# Reshaping a minibinder against a Geobacter DUF4911 protein

The target, a DUF4911 domain-containing protein from Geobacter: MTAPREAFRSFQVARKDIAYLHFVLESYEGLAVLSSADKSNGTVTVRYPSDLTETVNELLTALGTEIALKKVQGDGKQEICSTR

The starting minibinder, 94 residues long: HHRLYVKFLKNPKFRKFRRFAFSQPLSEEERRALARFIRRLKRALRRSPDSAEEAIREALEELKKDPSFSKPEEIFEPFGIEDFVEIMEKVRNQ

Predicted starting complex, target first:
């Protein structure tokens, strides 16, 4: 049995909204985690199991009505910790 | 499935609570306590209505007693147990 593949979505987010985003994601145990490559630049990455992509997209869309989530160029799926 | 979590997030009354609570000058410990409370509300969605109301009441009492909060009334005054019960009912019936 193989582990689920991980997917990533990256966004430009204002510094004031990063704490709120983290709070919301922390409240939903087991769905997605926030990983930041460069907080000084306001870029954050959301990591989640690829089989939850539809659910995470719905969550991010809902959050997008509350805070500005600007996509970083070149969104795509990546394999990191799994095999096919 | 996790779709209940998204419906919970999108509920207008829960959004008002979430944004009101986060507008307060909360410490990191207070934010973690709120996240734990929200996780308990989320888990209550999987219980029968009577069991869920009891779980919500217990979660609210524990949160209001949390020593991290110096003025819990400022965070929770607009919201009581009936608001969270209503949120649960609406999410389940969507």
């Amino acid at each position: 049995m193989t582990a689920p593949r991980e997917a990533f979505r990256s966004f430009q987010v204002a510094r004031k909204d990063i704490a709120y985003l983290h709070f919301v994601l922390e409240s939903y145990e087991g769905l997605a985690v926030l990983s930041s490559a460069d907080k000084s630049n306001g870029t954050v990455t959301v990591r989640y199991p690829s089989d939850l992509t539809e659910t995470v997209n719905e969550l991010l869309t809902a959050l997008g009505t509350e805070i500005a989530l600007k996509k970083v160029q070149g969104d795509g799926k990546q394999e990191i910790c799994s095999t096919r | 499935h996790h779709r209940l979590y998204v419906k919970f997030l999108k509920n207008p009354k829960f959004r008002k609570f979430r944004r009101f609570a986060f507008s307060q000058p909360l410490s990191e410990e207070e934010r973690r306590a709120l996240a734990r409370f929200i996780r308990r509300l989320k888990r209550a969605l999987r219980r029968s209505p009577d069991s869920a109301e009891e779980a919500i009441r217990e979660a609210l009492e524990e949160l209001k007693k949390d020593p991290s909060f110096s003025k819990p009334e400022e965070i929770f005054e607009p919201f009581g147990i009936e608001d969270f019960v209503e949120i649960m009912e609406k999410v389940r019936n969507q």

The site combined a nonpolar patch on the target, including Y20, F23, V24, Y28 and L59, with the acidic residues E26, E29, E54, E58 and E66. Binder helix 1 lay against target Y28 and L59, helix 2 met target Y20, F23 and E66, and helix 3 followed the target from F23 to E29. All structures and binding effects described here were predicted by computation, not measured.

Each mutant was built on and compared with the baseline, the best design up to that point. Replacements always refer to the binder.

## Helices 1 and 2 on the nonpolar patch

F8L was predicted to be neutral. Binder F8 only grazed target Y28, and leucine made no persistent contact, so the ring probably had little to contribute. The starting design remained the baseline.

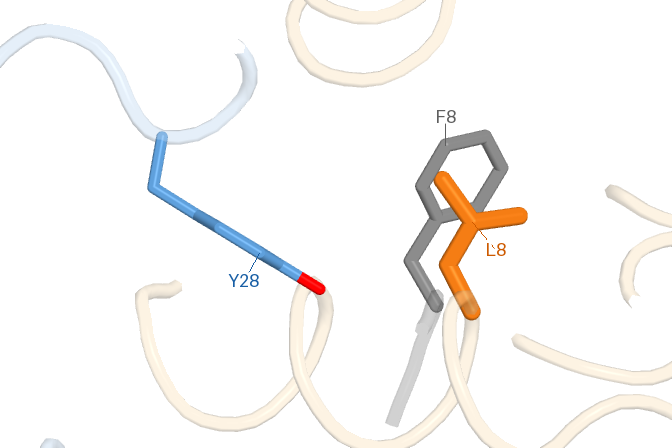
F8L beside target Y28, with the old side chain in gray, the new one in orange and target residues in blue. Each close-up shows one of several predicted models, with close polar atoms joined by dashes; a bond that most other predictions lack is treated as absent in the text.

R3I+R19N+F22V was predicted to impair binding severely, and the mutant could not be placed reliably on the target. In the baseline, binder R3 formed salt bridges with target E54 and E58, binder R19 paired with target E66, and binder F22 rested on target A19, Y20 and F23. Losing both complementary charges and a broad aromatic surface may have been too much, though the individual costs could not be separated.

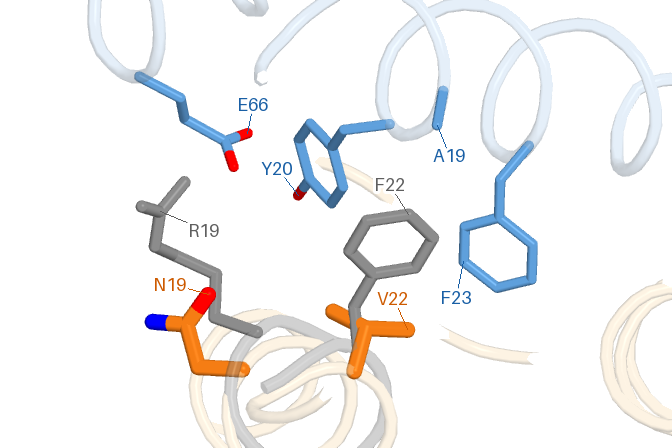
F22V and R19N, overlaid on the earlier design's pose, with target A19, Y20, F23 and E66.

L9F+F14L was expected to be a stronger binder. Binder L9 had touched target V24, Y28 and L59. Phenylalanine kept those contacts and the backbone hydrogen bond to target Y28 while also reaching target A62 and L63, which suggested that the larger side chain filled the nonpolar space better. Binder position 14 had no persistent contact before or after, but a contribution from it could not be excluded.

Elsewhere, binder R31 took over from F22 against target A19, and binder R3 lost its salt bridges. Both replacements entered the baseline.

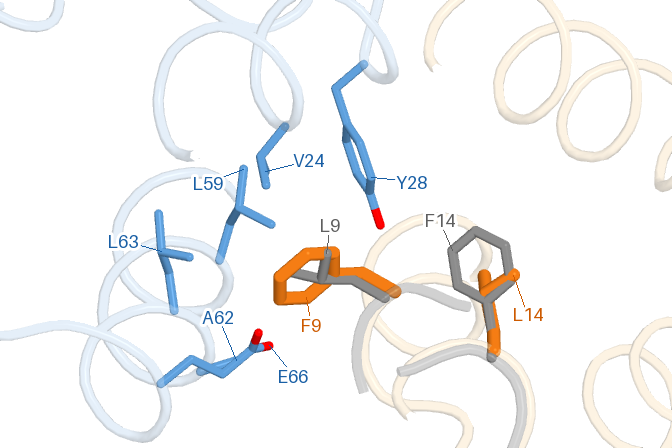
L9F and F14L with target V24, Y28, L59, A62, L63 and E66.

## Helix 3 along target A19 to E29

R39V left predicted binding about the same and was not kept. The arginine had hydrogen-bonded to the backbone of target E26 and formed a salt bridge with target E29, whereas valine simply lay against target S27 and E29. A new salt bridge between binder R31 and target E26 may have offset the lost polar contacts.

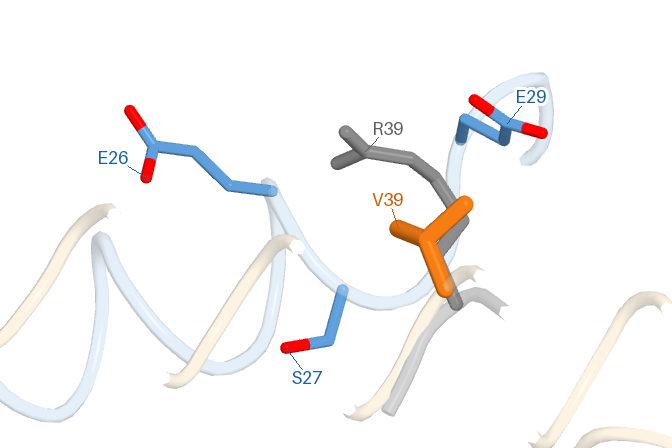
R39V with target E26, S27 and E29.

R31Q+R32G was predicted to be strongly deleterious, and no dependable bound arrangement emerged. Binder R31 had contacted target A19, while binder R32 only brushed target E26. Such modest contacts hardly explained the size of the loss. Removing positive charge near an acidic surface could have mattered, as could placing a flexible glycine in a helix.

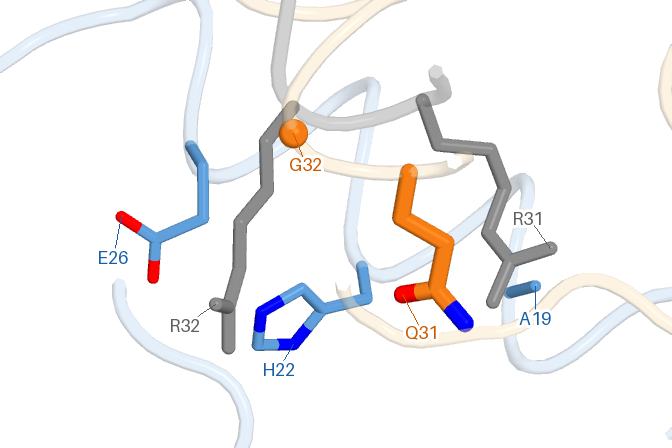
R31Q and R32G with target A19, H22 and E26.

The single replacement K42I was predicted to improve binding. In the baseline, the lysine only skimmed target S27, Y28 and E29, but isoleucine settled against Y28. A compact hydrocarbon side chain plausibly suited that aromatic ring better than a flexible, charged one. Binder H2 also gained contact with target L31, and K42I was carried forward.

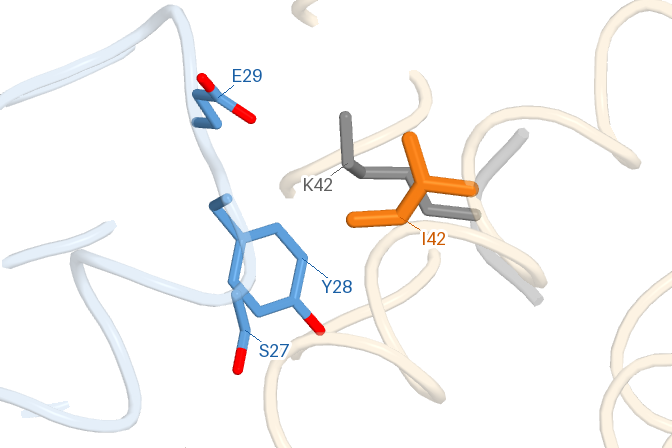
K42I with target S27, Y28 and E29.

## Helix 1 and a loop outside the site

For K7L, the predicted effect was neutral. Neither side chain engaged the target consistently, so the added hydrophobic surface apparently had no partner. A salt bridge appeared between binder R43 and target E29 without evident benefit, and the lysine stayed.

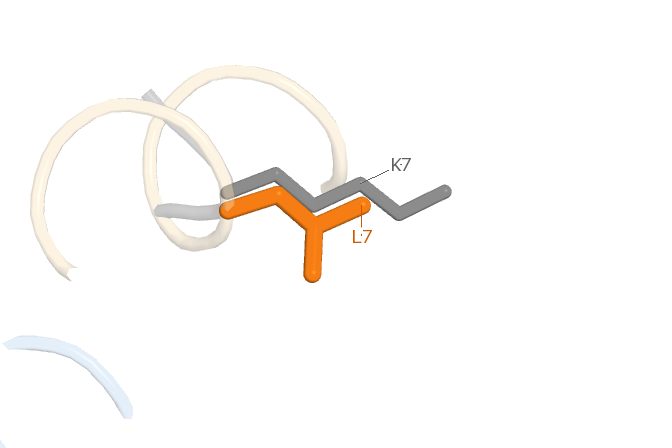
K7L, with no target residue near enough to draw.

V6I+F8L was expected to bind about as well as the baseline. Isoleucine extended the contact at binder position 6 from target E58 to T55 and L59 as well, and leucine preserved the contact that binder F8 now made with target Y28. Binder R18 also gained contact with target Y20, and binder R31 with target H22 and F23. A wider set of contacts did not make a better design, and neither replacement was kept.

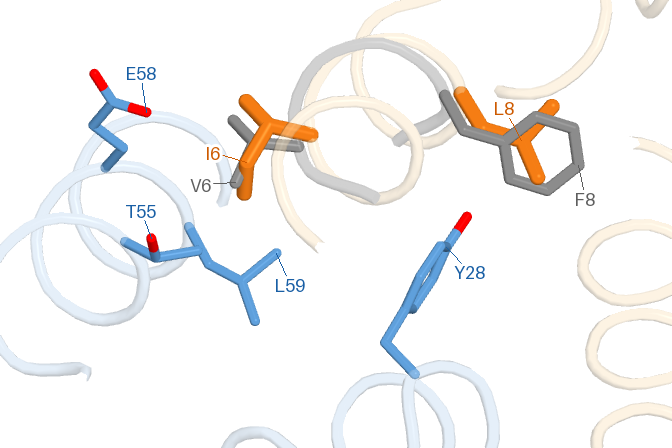
V6I and F8L with target Y28, T55, E58 and L59.

Tried alone on this baseline, F8L was again predicted to be neutral. Both side chains leaned on target Y28, suggesting that this contact did not require an aromatic ring. The baseline was unchanged.

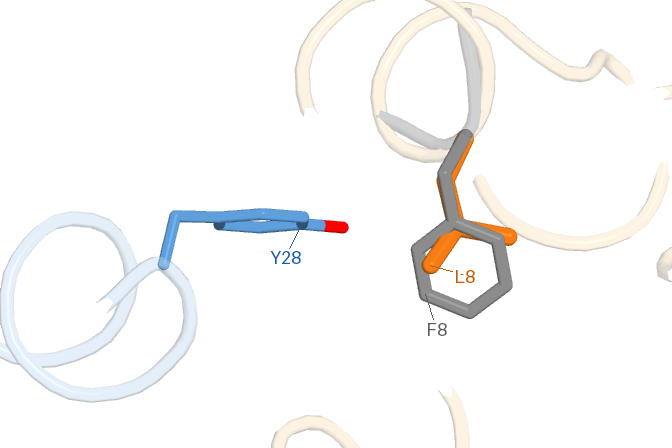
F8L next to target Y28.

S48E made no appreciable difference to predicted binding and was set aside. This binder loop position had no lasting contact with the target as either serine or glutamate, which may explain why an extra negative charge was tolerated. Binder R43 again paired with target E29.

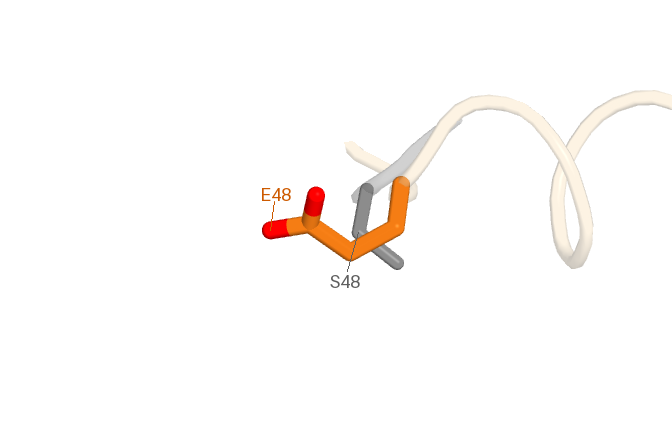
S48E, with no target residue within drawing distance.

## Around target F23 and Y28

F8Y+F9Y+L14I was expected to be a much weaker binder. Tyrosine at binder position 9 retained the nonpolar contacts of phenylalanine and added a hydrogen bond to target E66. However, binder Y8 only grazed target Y28, and binder I14 lost the faint contact that L14 had made with it. Target A19 also switched partners, from binder R31 to F22.

Burying a hydroxyl in nonpolar surroundings can cost more than a hydrogen bond repays. That was a possible explanation at position 9, although the other replacements could also have been responsible.

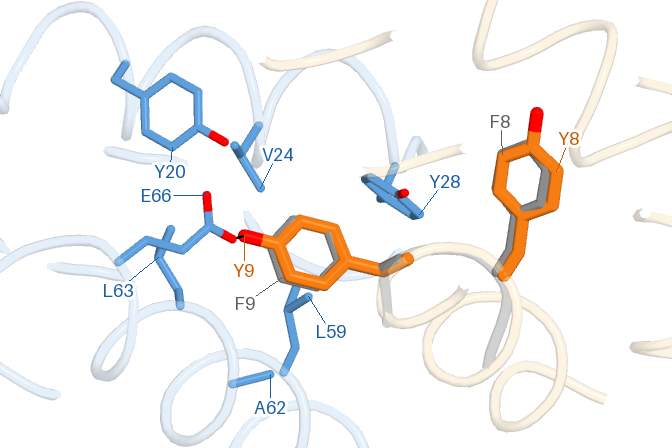
F9Y and F8Y with target Y20, V24, Y28, L59, A62, L63 and E66.

A severe impairment of binding was predicted for F8H+L34Q+R39A, whose position on the target was left uncertain. The mutant put more polar side chains where binder F8 had met target Y28 and binder L34 had met target F23. It also removed the arginine that engaged target E26, S27 and E29. Since R39V had been tolerated earlier, polarity beside the aromatic rings was a reasonable suspect, but alanine might also have packed less well than valine.

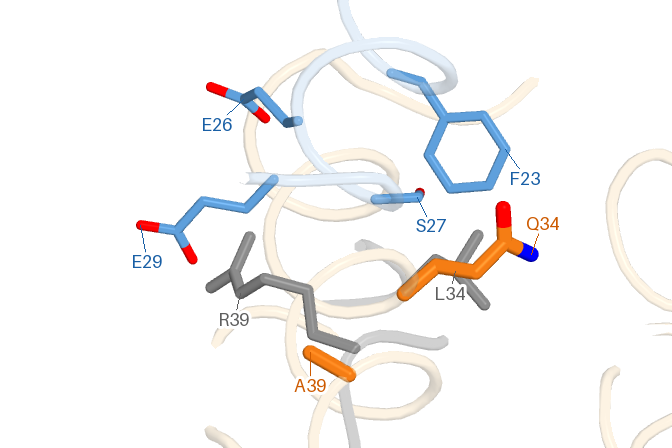
R39A and L34Q, superimposed on the earlier design's pose, with target F23, E26, S27 and E29.

Y5V+R15N was predicted to be deleterious. Binder Y5 had spanned target Y28 and L31, whereas the shorter valine reached only Y28. At binder position 15, packing against target E66 gave way to a hydrogen bond, and binder I38 lost contact with target F23. Reduced coverage, the lost positive charge or both could have accounted for the result.

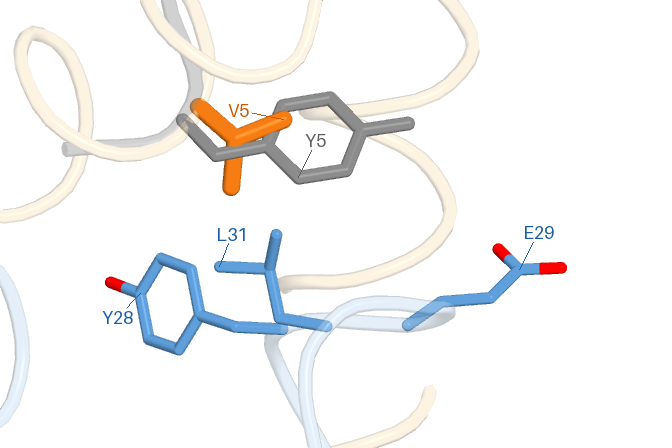
Y5V with target Y28, E29 and L31.

F8L+L34I+S51R was predicted to be beneficial and became the baseline. Binder L8 still met target Y28, binder I34 still met target F23, and position 51 in binder helix 4 had no persistent contact either way. Binder R3 regained its salt bridge to target E58, while binder I38 lost contact with target F23.

These contacts did not clearly explain the gain. Because F8L alone had been neutral, the benefit probably involved L34I, S51R or the combination.

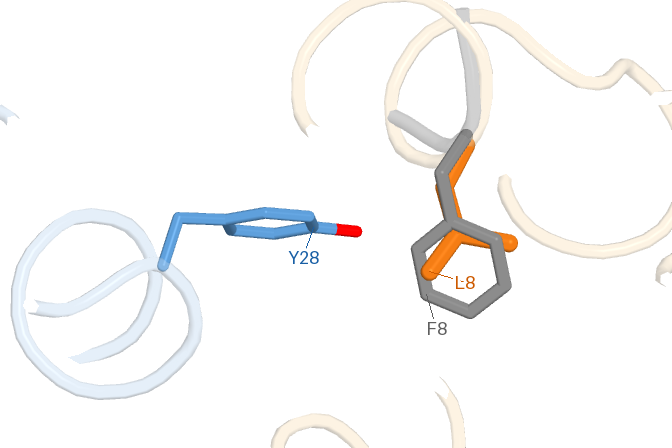
F8L alongside target Y28.

## Helices 1 and 3 and the scaffold behind them

With V6I+R31L+F69G, binding was expected to be far weaker. Binder I6 added contact with target T55, but binder L31 gave up the arginine's contact with target A19 and only brushed target F23. Binder loop position 69 made no lasting contact before or after. The salt bridge from binder R3 disappeared, and binder L8 and I38 both came away from target Y28. In exchange, binder Y5 hydrogen-bonded to the backbone of target E29, and binder F22 touched target A19.

V6I had been tolerated alongside F8L, so suspicion fell on the loss of binder R31 or on a fold loosened by exchanging phenylalanine for glycine.

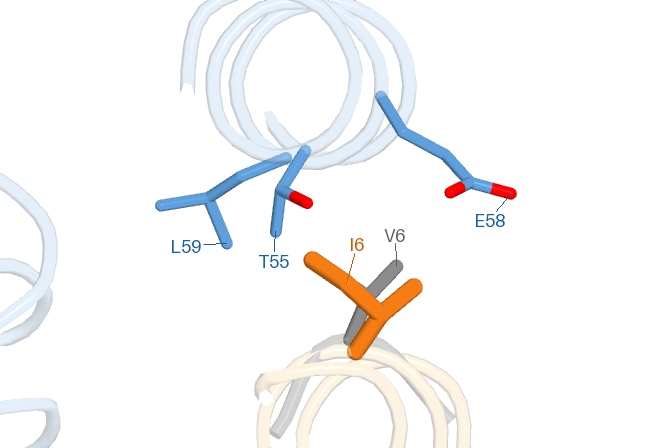
V6I with target T55, E58 and L59.

A52I was predicted to impair binding. Neither residue at this helix 4 position had a steady partner on the target, and the only new contact was a hydrogen bond from binder Y5 to the backbone of target E29. The interface offered no explanation, though a bulky, branched side chain might have disturbed the binder's own packing.

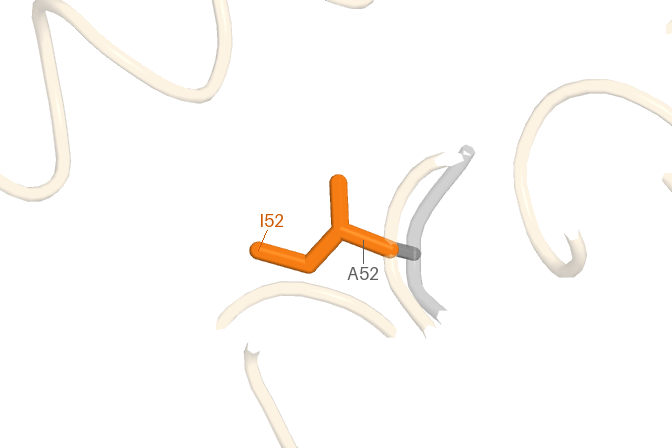
A52I, with no target residue close enough to show.

S68R was predicted to be deleterious. This binder loop position stayed out of steady contact with the target. Binder R19 gained a salt bridge to target E66 and binder I38 regained contact with target F23, so the contacts left the loss unexplained.

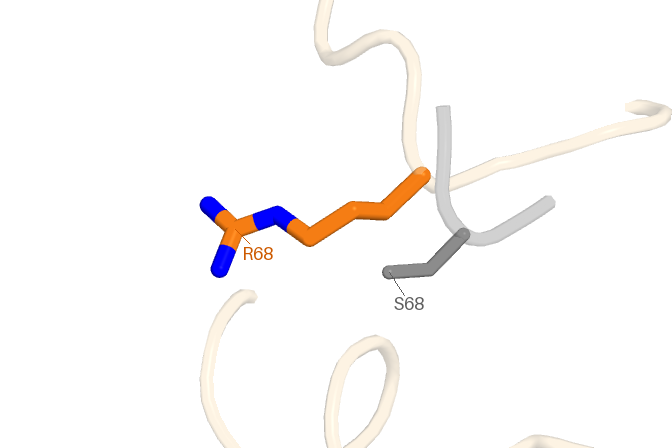
S68R, with no target residue near enough to include.

## The interface as a whole

The best design carried F8L+L9F+F14L+L34I+K42I+S51R. It was expected to be a much stronger binder than the starting design, and its interface was modelled with confidence.

Its sequence: HHRLYVKLFKNPKLRKFRRFAFSQPLSEEERRAIARFIRRLIRALRRSPDRAEEAIREALEELKKDPSFSKPEEIFEPFGIEDFVEIMEKVRNQ

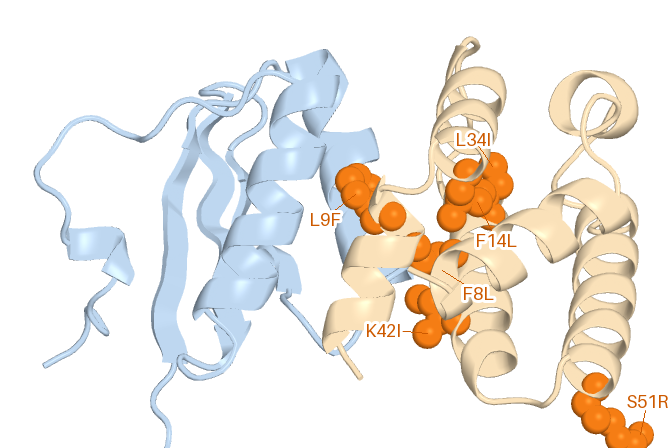
The final complex, with the target in pale blue, the binder in pale orange and side chains that differ from the start as orange spheres.

The predictions favored close nonpolar coverage of the target's patch. That meant phenylalanine at binder position 9 against target V24, Y28, L59, A62 and L63, and isoleucine at binder position 42 against target Y28, the only gain traced to a single replacement. Leucine or phenylalanine served at binder position 8, and leucine or isoleucine at binder position 34, beside target F23. The favored designs also kept aromatic rings at binder Y5, over target Y28 and L31, and at binder F22, over target Y20 and F23.

Around that patch they retained arginines: binder R3 by target E58, binder R15 and R18 by target E66, and binder R31 by target A19. Binder R39, by target E29, could give way to valine. The predictions disfavored combinations that shrank the aromatic contacts, made the nonpolar ones more polar or stripped away several arginines, as well as those that introduced glycine. Away from the site, they also argued against isoleucine at binder position 52 and arginine at binder position 68.